A binder at this site has to cover exposed hydrophobic side chains on a mostly helical surface while accommodating the charged and polar groups among them. The target was the SH3 domain-binding glutamic acid-rich-like protein from Sedentaria, and the binder was a nanobody, numbered here sequentially along its chain. All structures and outcomes below are model predictions, and none has been tested experimentally.

Target sequence: MVIKVYVSLVSGNVLMKVKQEHIRRILDVKKIPYEEIDLASPMCKEEKKFMQEKLKMAEEDLPALPPQIFKDKEHRGDYDGFFHALEAEELYSYLDIDVPKHEVEYIRKLESHRA

Starting nanobody: QVQLVESGGGLVQPGGSLRLSCAASGFPLSSNFISWVRQAPGEGFEWVSSIFRSGLILDGDSAKGRFTTSRDDAKNTLYLQMSNLQPEDTGVYYCATDDSSSGSGGKESWGQGTQVTVSS

Structure prediction before any mutation:
Amino acid sequence: MVIKVYVSLVSGNVLMKVKQEHIRRILDVKKIPYEEIDLASPMCKEEKKFMQEKLKMAEEDLPALPPQIFKDKEHRGDYDGFFHALEAEELYSYLDIDVPKHEVEYIRKLESHRA
Amino acid sequence: QVQLVESGGGLVQPGGSLRLSCAASGFPLSSNFISWVRQAPGEGFEWVSSIFRSGLILDGDSAKGRFTTSRDDAKNTLYLQMSNLQPEDTGVYYCATDDSSSGSGGKESWGQGTQVTVSS
Repeated sequence: MVIKVYVSLVSGNVLMKVKQEHIRRILDVKKIPYEEIDLASPMCKEEKKFMQEKLKMAEEDLPALPPQIFKDKEHRGDYDGFFHALEAEELYSYLDIDVPKHEVEYIRKLESHRA
Repeated sequence: QVQLVESGGGLVQPGGSLRLSCAASGFPLSSNFISWVRQAPGEGFEWVSSIFRSGLILDGDSAKGRFTTSRDDAKNTLYLQMSNLQPEDTGVYYCATDDSSSGSGGKESWGQGTQVTVSS
């Protein structure tokens, strides 16, 4: 089970770079393992083809922009979806992964104090 | 209507300091991420730093250890405190944000920029 973040490391779009870095930082801080796939790398041709086919279902001339997030082969969303999930405290369900044990215990302690 | 206006640029000597401001109107700065971006003469845009809705700050390679980014939500203003400036920091500094929620291209809003010149 692998989270994959499809990025473009040579893009001239500076705000795309910001979004990619934000995803990296959040995943690192929360200790969520992931693999970064650089769509500009010639070593990633199979991954690029996979992403393009998955995201261009009906229109070949409307490419999805990096960053794009997958769990295994299932598309989870783009940066906007990631950002809204993070703000809503729904990041783990957005990624379709289990909540880490240390966060489960912390959350349960917070909920017990509200009672 | 969204507007971003940078200010605080100027001429400084190497090793000097400057504080840049970016005043925003038409939207709260705390509603999205906002970035400092710079462009040296004849070069492309370079990411300097960003502050995210949560208050998380990310620095690009050029900012690490020298620049501090902050946001004053009450004044709706973004700041960049620059220290130990070098001639390589010369350029036009912009604040920029992306106000689109779409995954297929967004609408970027940019200020007009403020010139920073580091020269002896």

At the start, the nanobody's framework covered target V14, and its F33 lay against target L15, V18, K19 and Y79. CDR2 reached from target V18 to R25 and across to F83 and E87. Each variant was compared with the parent sequence, meaning the best design at that point.

## S104D

In simulations of the complex, the S104D variant was predicted to bind about as favorably as the parent sequence. This CDR3 serine had only grazed target L65, and the aspartate found no lasting partner. The replacement was not kept.

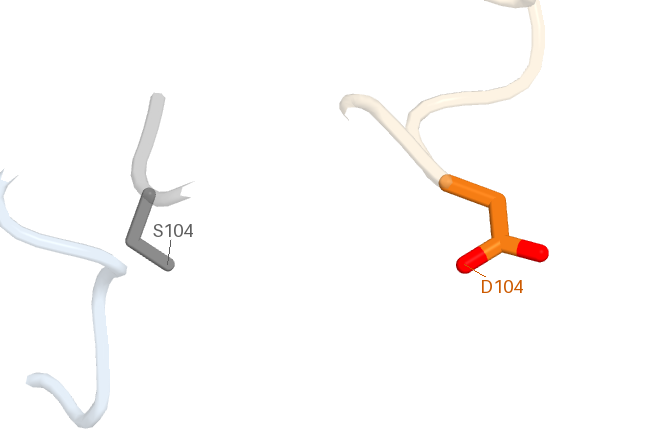
S104D, with no target residue near enough to draw; close-ups show the old side chain in gray, the new one in orange and target residues in blue. These views use one predicted model apiece and draw its polar contacts as dashes; a bond that most other predictions lack is treated as absent in the text.

## S50W

In our computational screen, S50W was predicted to weaken binding greatly. S50 in CDR2 had lightly touched target V18, and with tryptophan the nanobody could not be placed reliably. There was probably too little room for an indole ring.

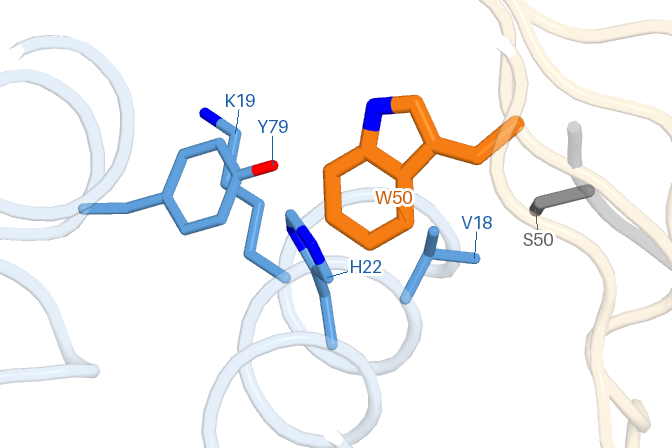
S50W with target V18, K19, H22 and Y79.

## G105T

With G105T in place, the target was predicted to be engaged about as well as by the parent sequence. The CDR3 glycine had brushed target L65, while threonine made no persistent contact. Glycine stayed.

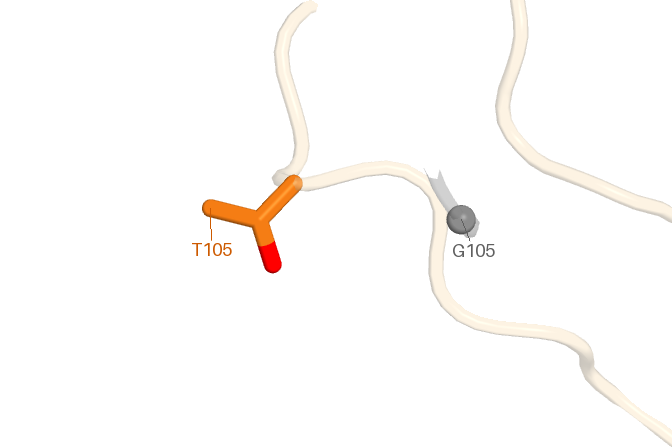
G105T, with no target residue within drawing range.

## S101G

For predicted binding, S101G was beneficial. The CDR3 serine had only skimmed target D80 and H84, whereas glycine hydrogen-bonded to both through its backbone. Losing the side chain may have let the loop approach more closely or adopt a better conformation. Although binder D98 lost its packing against target K19, this variant became the parent sequence.

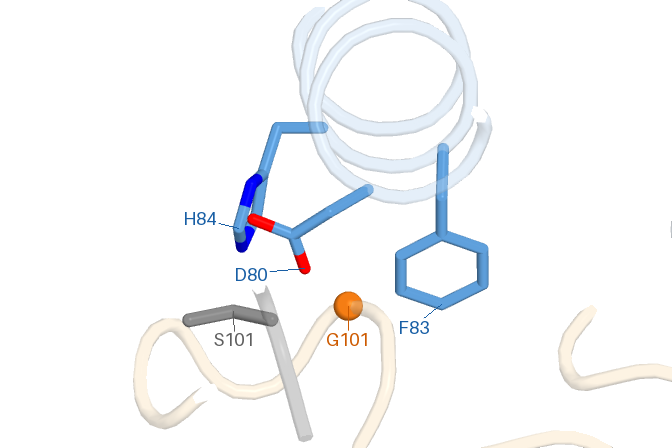
S101G with target D80, F83 and H84.

## N32Q/S50R

In simulations, the N32Q/S50R variant was predicted to bind far less favorably than the parent sequence. N32 in CDR1 and S50 had made marginal contacts with target F83 and V18, respectively, and the variant had no dependable binding mode. A long, charged arginine could have crowded position 50, as tryptophan seemed to, but N32Q may also have contributed.

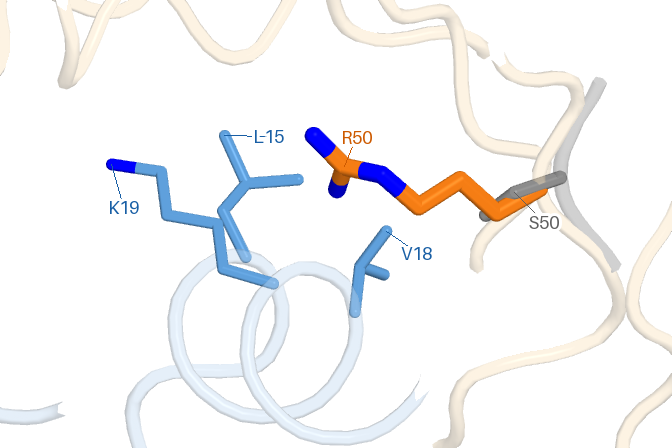
S50R with target L15, V18 and K19.

## L56F

Our screen predicted that L56F would weaken binding. The CDR2 leucine had rested against target R25, and phenylalanine lay against target H22 instead. Leucine's fit to the arginine, whose stem offers a nonpolar surface, was apparently worth more than the new ring contact.

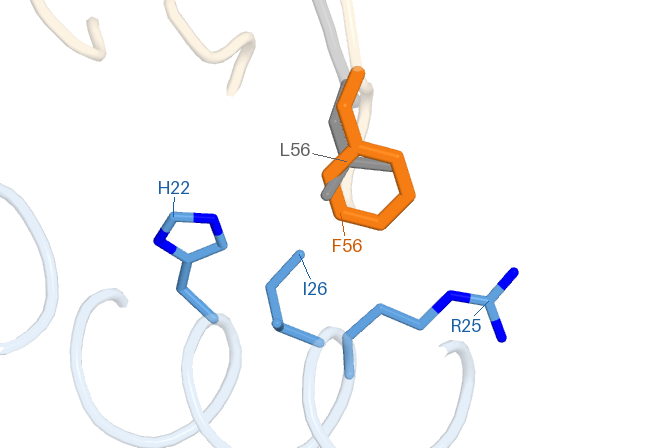
L56F with target H22, R25 and I26.

## F52Q/G101T

With F52Q/G101T in place, modelled engagement of the target was far worse than with the parent sequence. F52 in CDR2 had covered target V18 and H22. Glutamine instead hydrogen-bonded to H22 and Y79 and touched F83, while threonine at 101 lost the backbone bonds to target D80 and H84.

The nanobody also shifted. Binder W47 left target V14, which binder F45 picked up, and binder R53 lost its salt bridge to target E87. New hydrogen bonds from binder S54 and E108 to target E87 and N13 evidently did not compensate. Either replacement could have driven the decline.

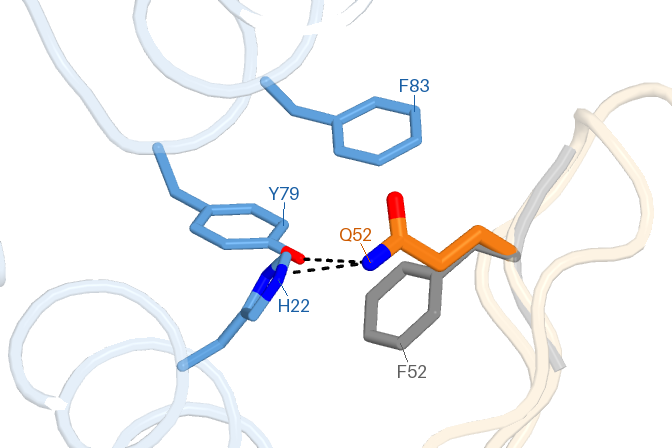
F52Q with target H22, Y79 and F83.

## L58Y

For predicted binding, L58Y was strongly detrimental. This CDR2 leucine had nestled against target E21, H22 and R25, and tyrosine left the complex without a well-defined pose. Despite the charged neighbors, a branched aliphatic side chain seemed to suit this spot better than a large phenol ring.

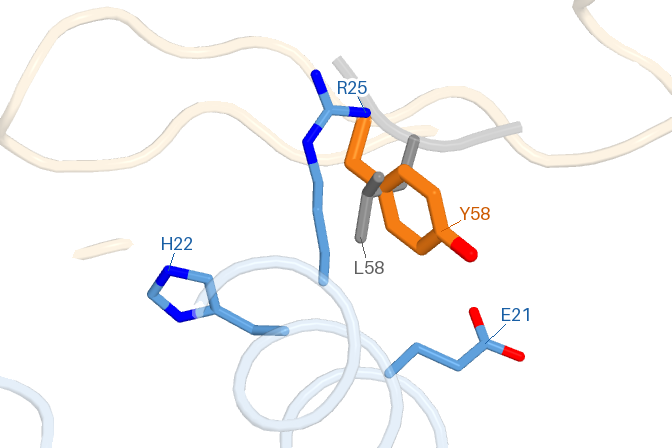
L58Y with target E21, H22 and R25.

## G101S/E108D

In simulations, the G101S/E108D variant was predicted to bind less favorably than the parent sequence. Restoring serine at 101 exchanged the backbone bonds to target D80 and H84 for a faint contact with H84. Aspartate at 108, also in CDR3, kept glutamate's contact with target L15. The result agreed with the earlier gain from glycine, though a cost from E108D could not be excluded.

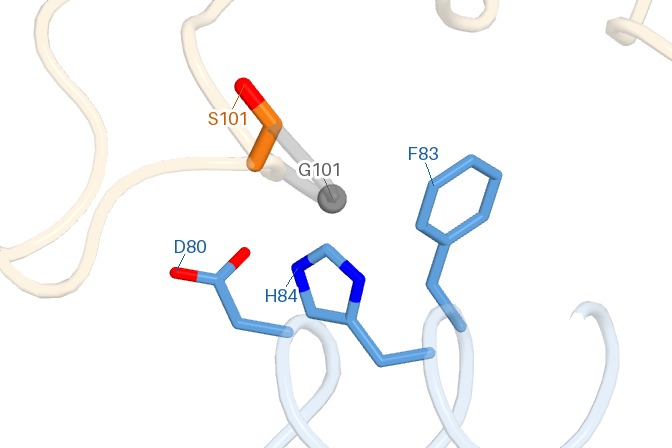
G101S with target D80, F83 and H84.

## S35A/L56H

In the computational screen, S35A/L56H was predicted to weaken binding sharply. S35 in CDR1 had been in slight contact with target L15 and V18, and L56 had leaned on target R25. No reliable pose emerged, so the effects of removing a hydroxyl and introducing a polar ring could not be separated.

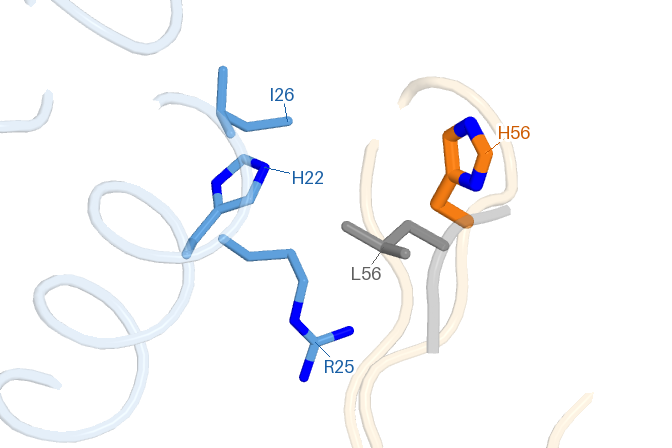
L56H with target H22, R25 and I26.

## R53V

With R53V in place, the target was predicted to be engaged better than by the parent sequence. The CDR2 arginine had formed a salt bridge with target E87. Valine gave that up but stayed against E87 and also touched target F83. An exposed salt bridge competes with water, so covering the phenyl ring with a compact hydrophobic group may have been worth more. R53V joined S101G in the parent sequence.

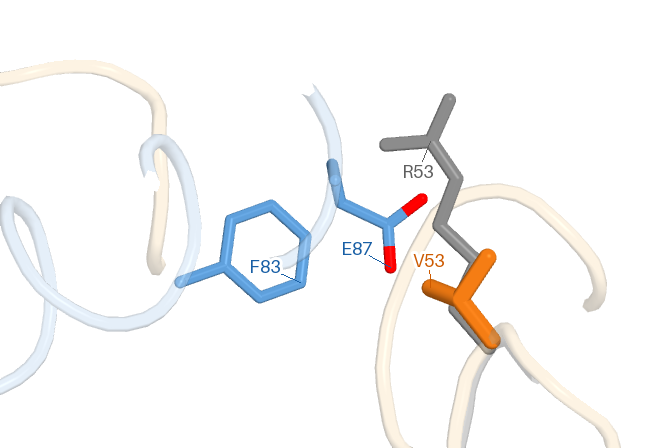
R53V with target F83 and E87.

## F52Y

For modelled binding, F52Y was highly detrimental. Phenylalanine had sat against target V18 and H22, and adding a single hydroxyl left the nanobody's placement uncertain. The ring probably occupied a snug space with no room or hydrogen-bonding partner for that group.

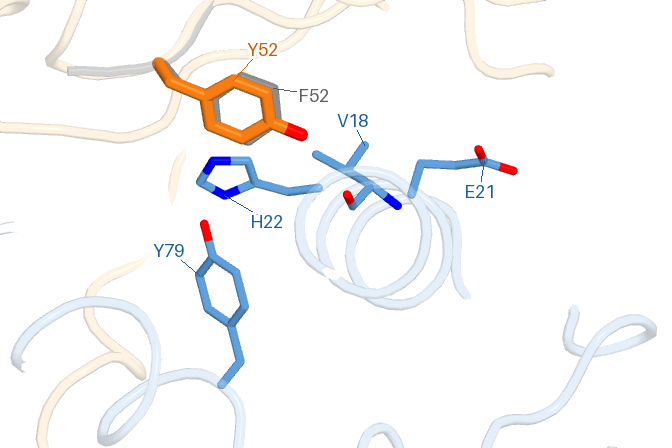
F52Y with target V18, E21, H22 and Y79.

## S31T

In simulations, the S31T variant was expected to bind about as favorably as the parent sequence. Both residues merely brushed target F83 from CDR1, so the extra methyl group appeared to add little. Serine was retained.

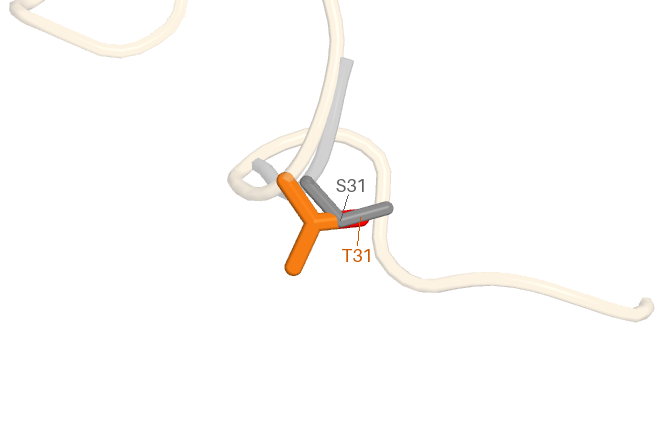
S31T, with no target residue close enough to show.

## I57V

Our screen predicted that I57V would leave binding essentially unchanged. The CDR2 isoleucine had grazed target R25, and the shorter valine made no consistent contact. The lost contact seemed unimportant, and the parent sequence stood.

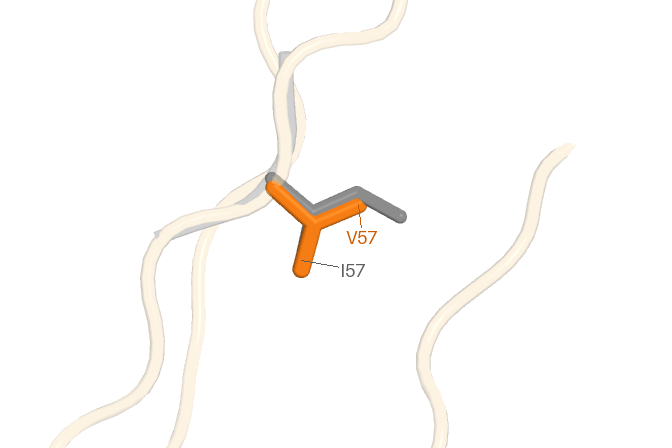
I57V, with no target residue near enough to appear.

## L58H

With L58H in place, predicted engagement was much worse than with the parent sequence. Leucine had lain against target E21 and R25, and histidine, like tyrosine, gave no trustworthy pose. Both results suggested that a flat, polar ring was a poor substitute for leucine's shape and nonpolar surface.

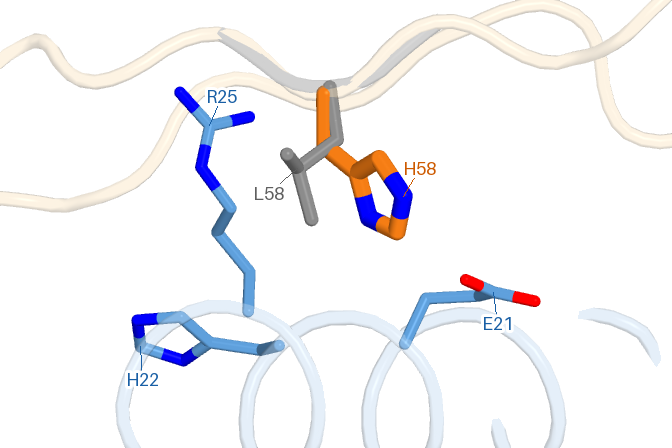
L58H with target E21, H22 and R25.

## S100N

For predicted binding, S100N was roughly neutral. The CDR3 serine had contacted target Y79, whereas asparagine lay against F83 and made a backbone hydrogen bond to H84. Binder D98 also regained its packing against target K19. The contacts did not explain the lack of a gain, and serine was kept.

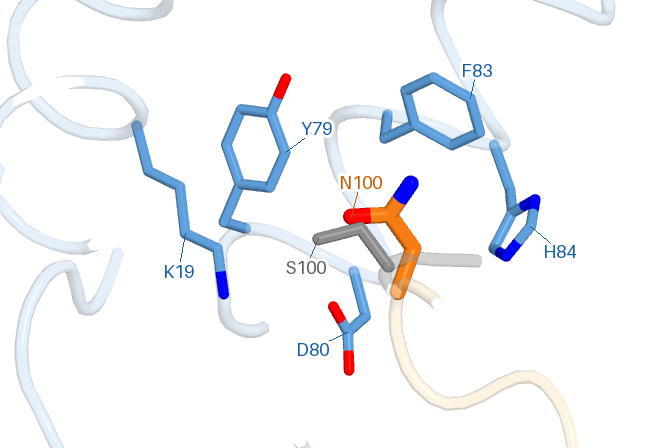
S100N with target K19, Y79, D80, F83 and H84.

## F33W/G103H

In simulations, the F33W/G103H variant was predicted to bind more favorably than the parent sequence. F33 in CDR1 had been touching target V18, K19 and Y79, and the larger tryptophan kept these while reaching L15 and F83. In CDR3, position 103 traded a glancing contact with target D80 for one with H84.

Elsewhere, binder F45 and A96 gained contact with target V14 and L15, respectively, although binder D98 came close to the like-charged target D80. Broader hydrophobic coverage by tryptophan was a plausible cause of the gain, but neither replacement was tried alone. Both entered the parent sequence.

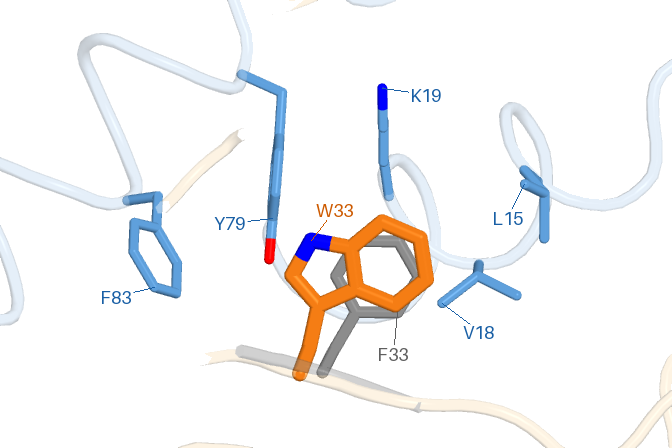
F33W with target L15, V18, K19, Y79 and F83.

## F52Q/V53K

The screen predicted that F52Q/V53K would weaken binding severely. F52 had covered target V18 and H22, and V53 had covered F83 and E87. Although lysine could in principle pair with E87, the variant settled into no reliable pose. Making both neighbors polar probably removed too much hydrophobic contact, but their separate shares were unknown.

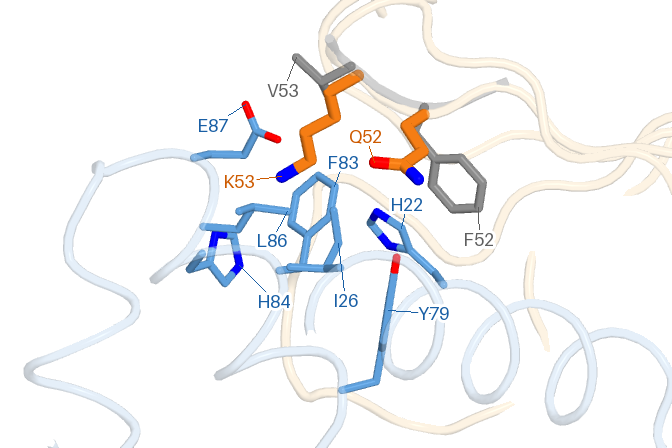
F52Q/V53K with target H22, Y79, F83, H84 and E87 among the surrounding residues.

## The resulting design

The best design carried F33W/R53V/S101G/G103H. It was predicted to bind far better than the starting nanobody, and its interface was modelled with confidence.

Final sequence: QVQLVESGGGLVQPGGSLRLSCAASGFPLSSNWISWVRQAPGEGFEWVSSIFVSGLILDGDSAKGRFTTSRDDAKNTLYLQMSNLQPEDTGVYYCATDDSGSHSGGKESWGQGTQVTVSS

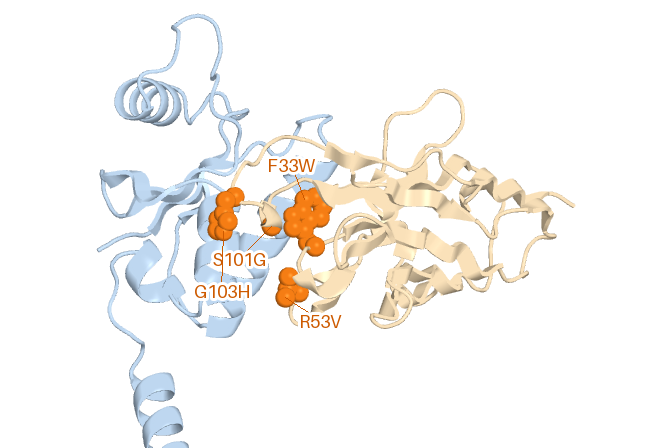
The whole final complex, with the target in pale blue, the binder in pale orange and the side chains that differ from the start as orange spheres.

## What the target wanted

The predictions favored broad nonpolar coverage of target V14, L15, V18, Y79 and F83. Binder W33 spanned much of this surface, with V37, F45, W47, A96 and W110 covering the region from V14 to E21. In CDR2, the preferred side chains were phenylalanine at 52 against target V18 and H22, valine at 53 against F83 and E87, and leucines at 56 and 58 near R25.

In CDR3, the predictions favored glycine at 101, whose backbone could reach target D80 and H84. The final model's polar contacts came from binder S100, which hydrogen-bonded to those same residues, and D98, which formed a salt bridge with target K19.

The predictions argued against bulk at binder position 50, polar groups at 52, and rings at 56 or 58. The replacements tried at the peripheral positions 31, 57, 104 and 105 made little difference. Overall, the models favored close hydrophobic fit over adding polar side chains, even beside the target's charged residues.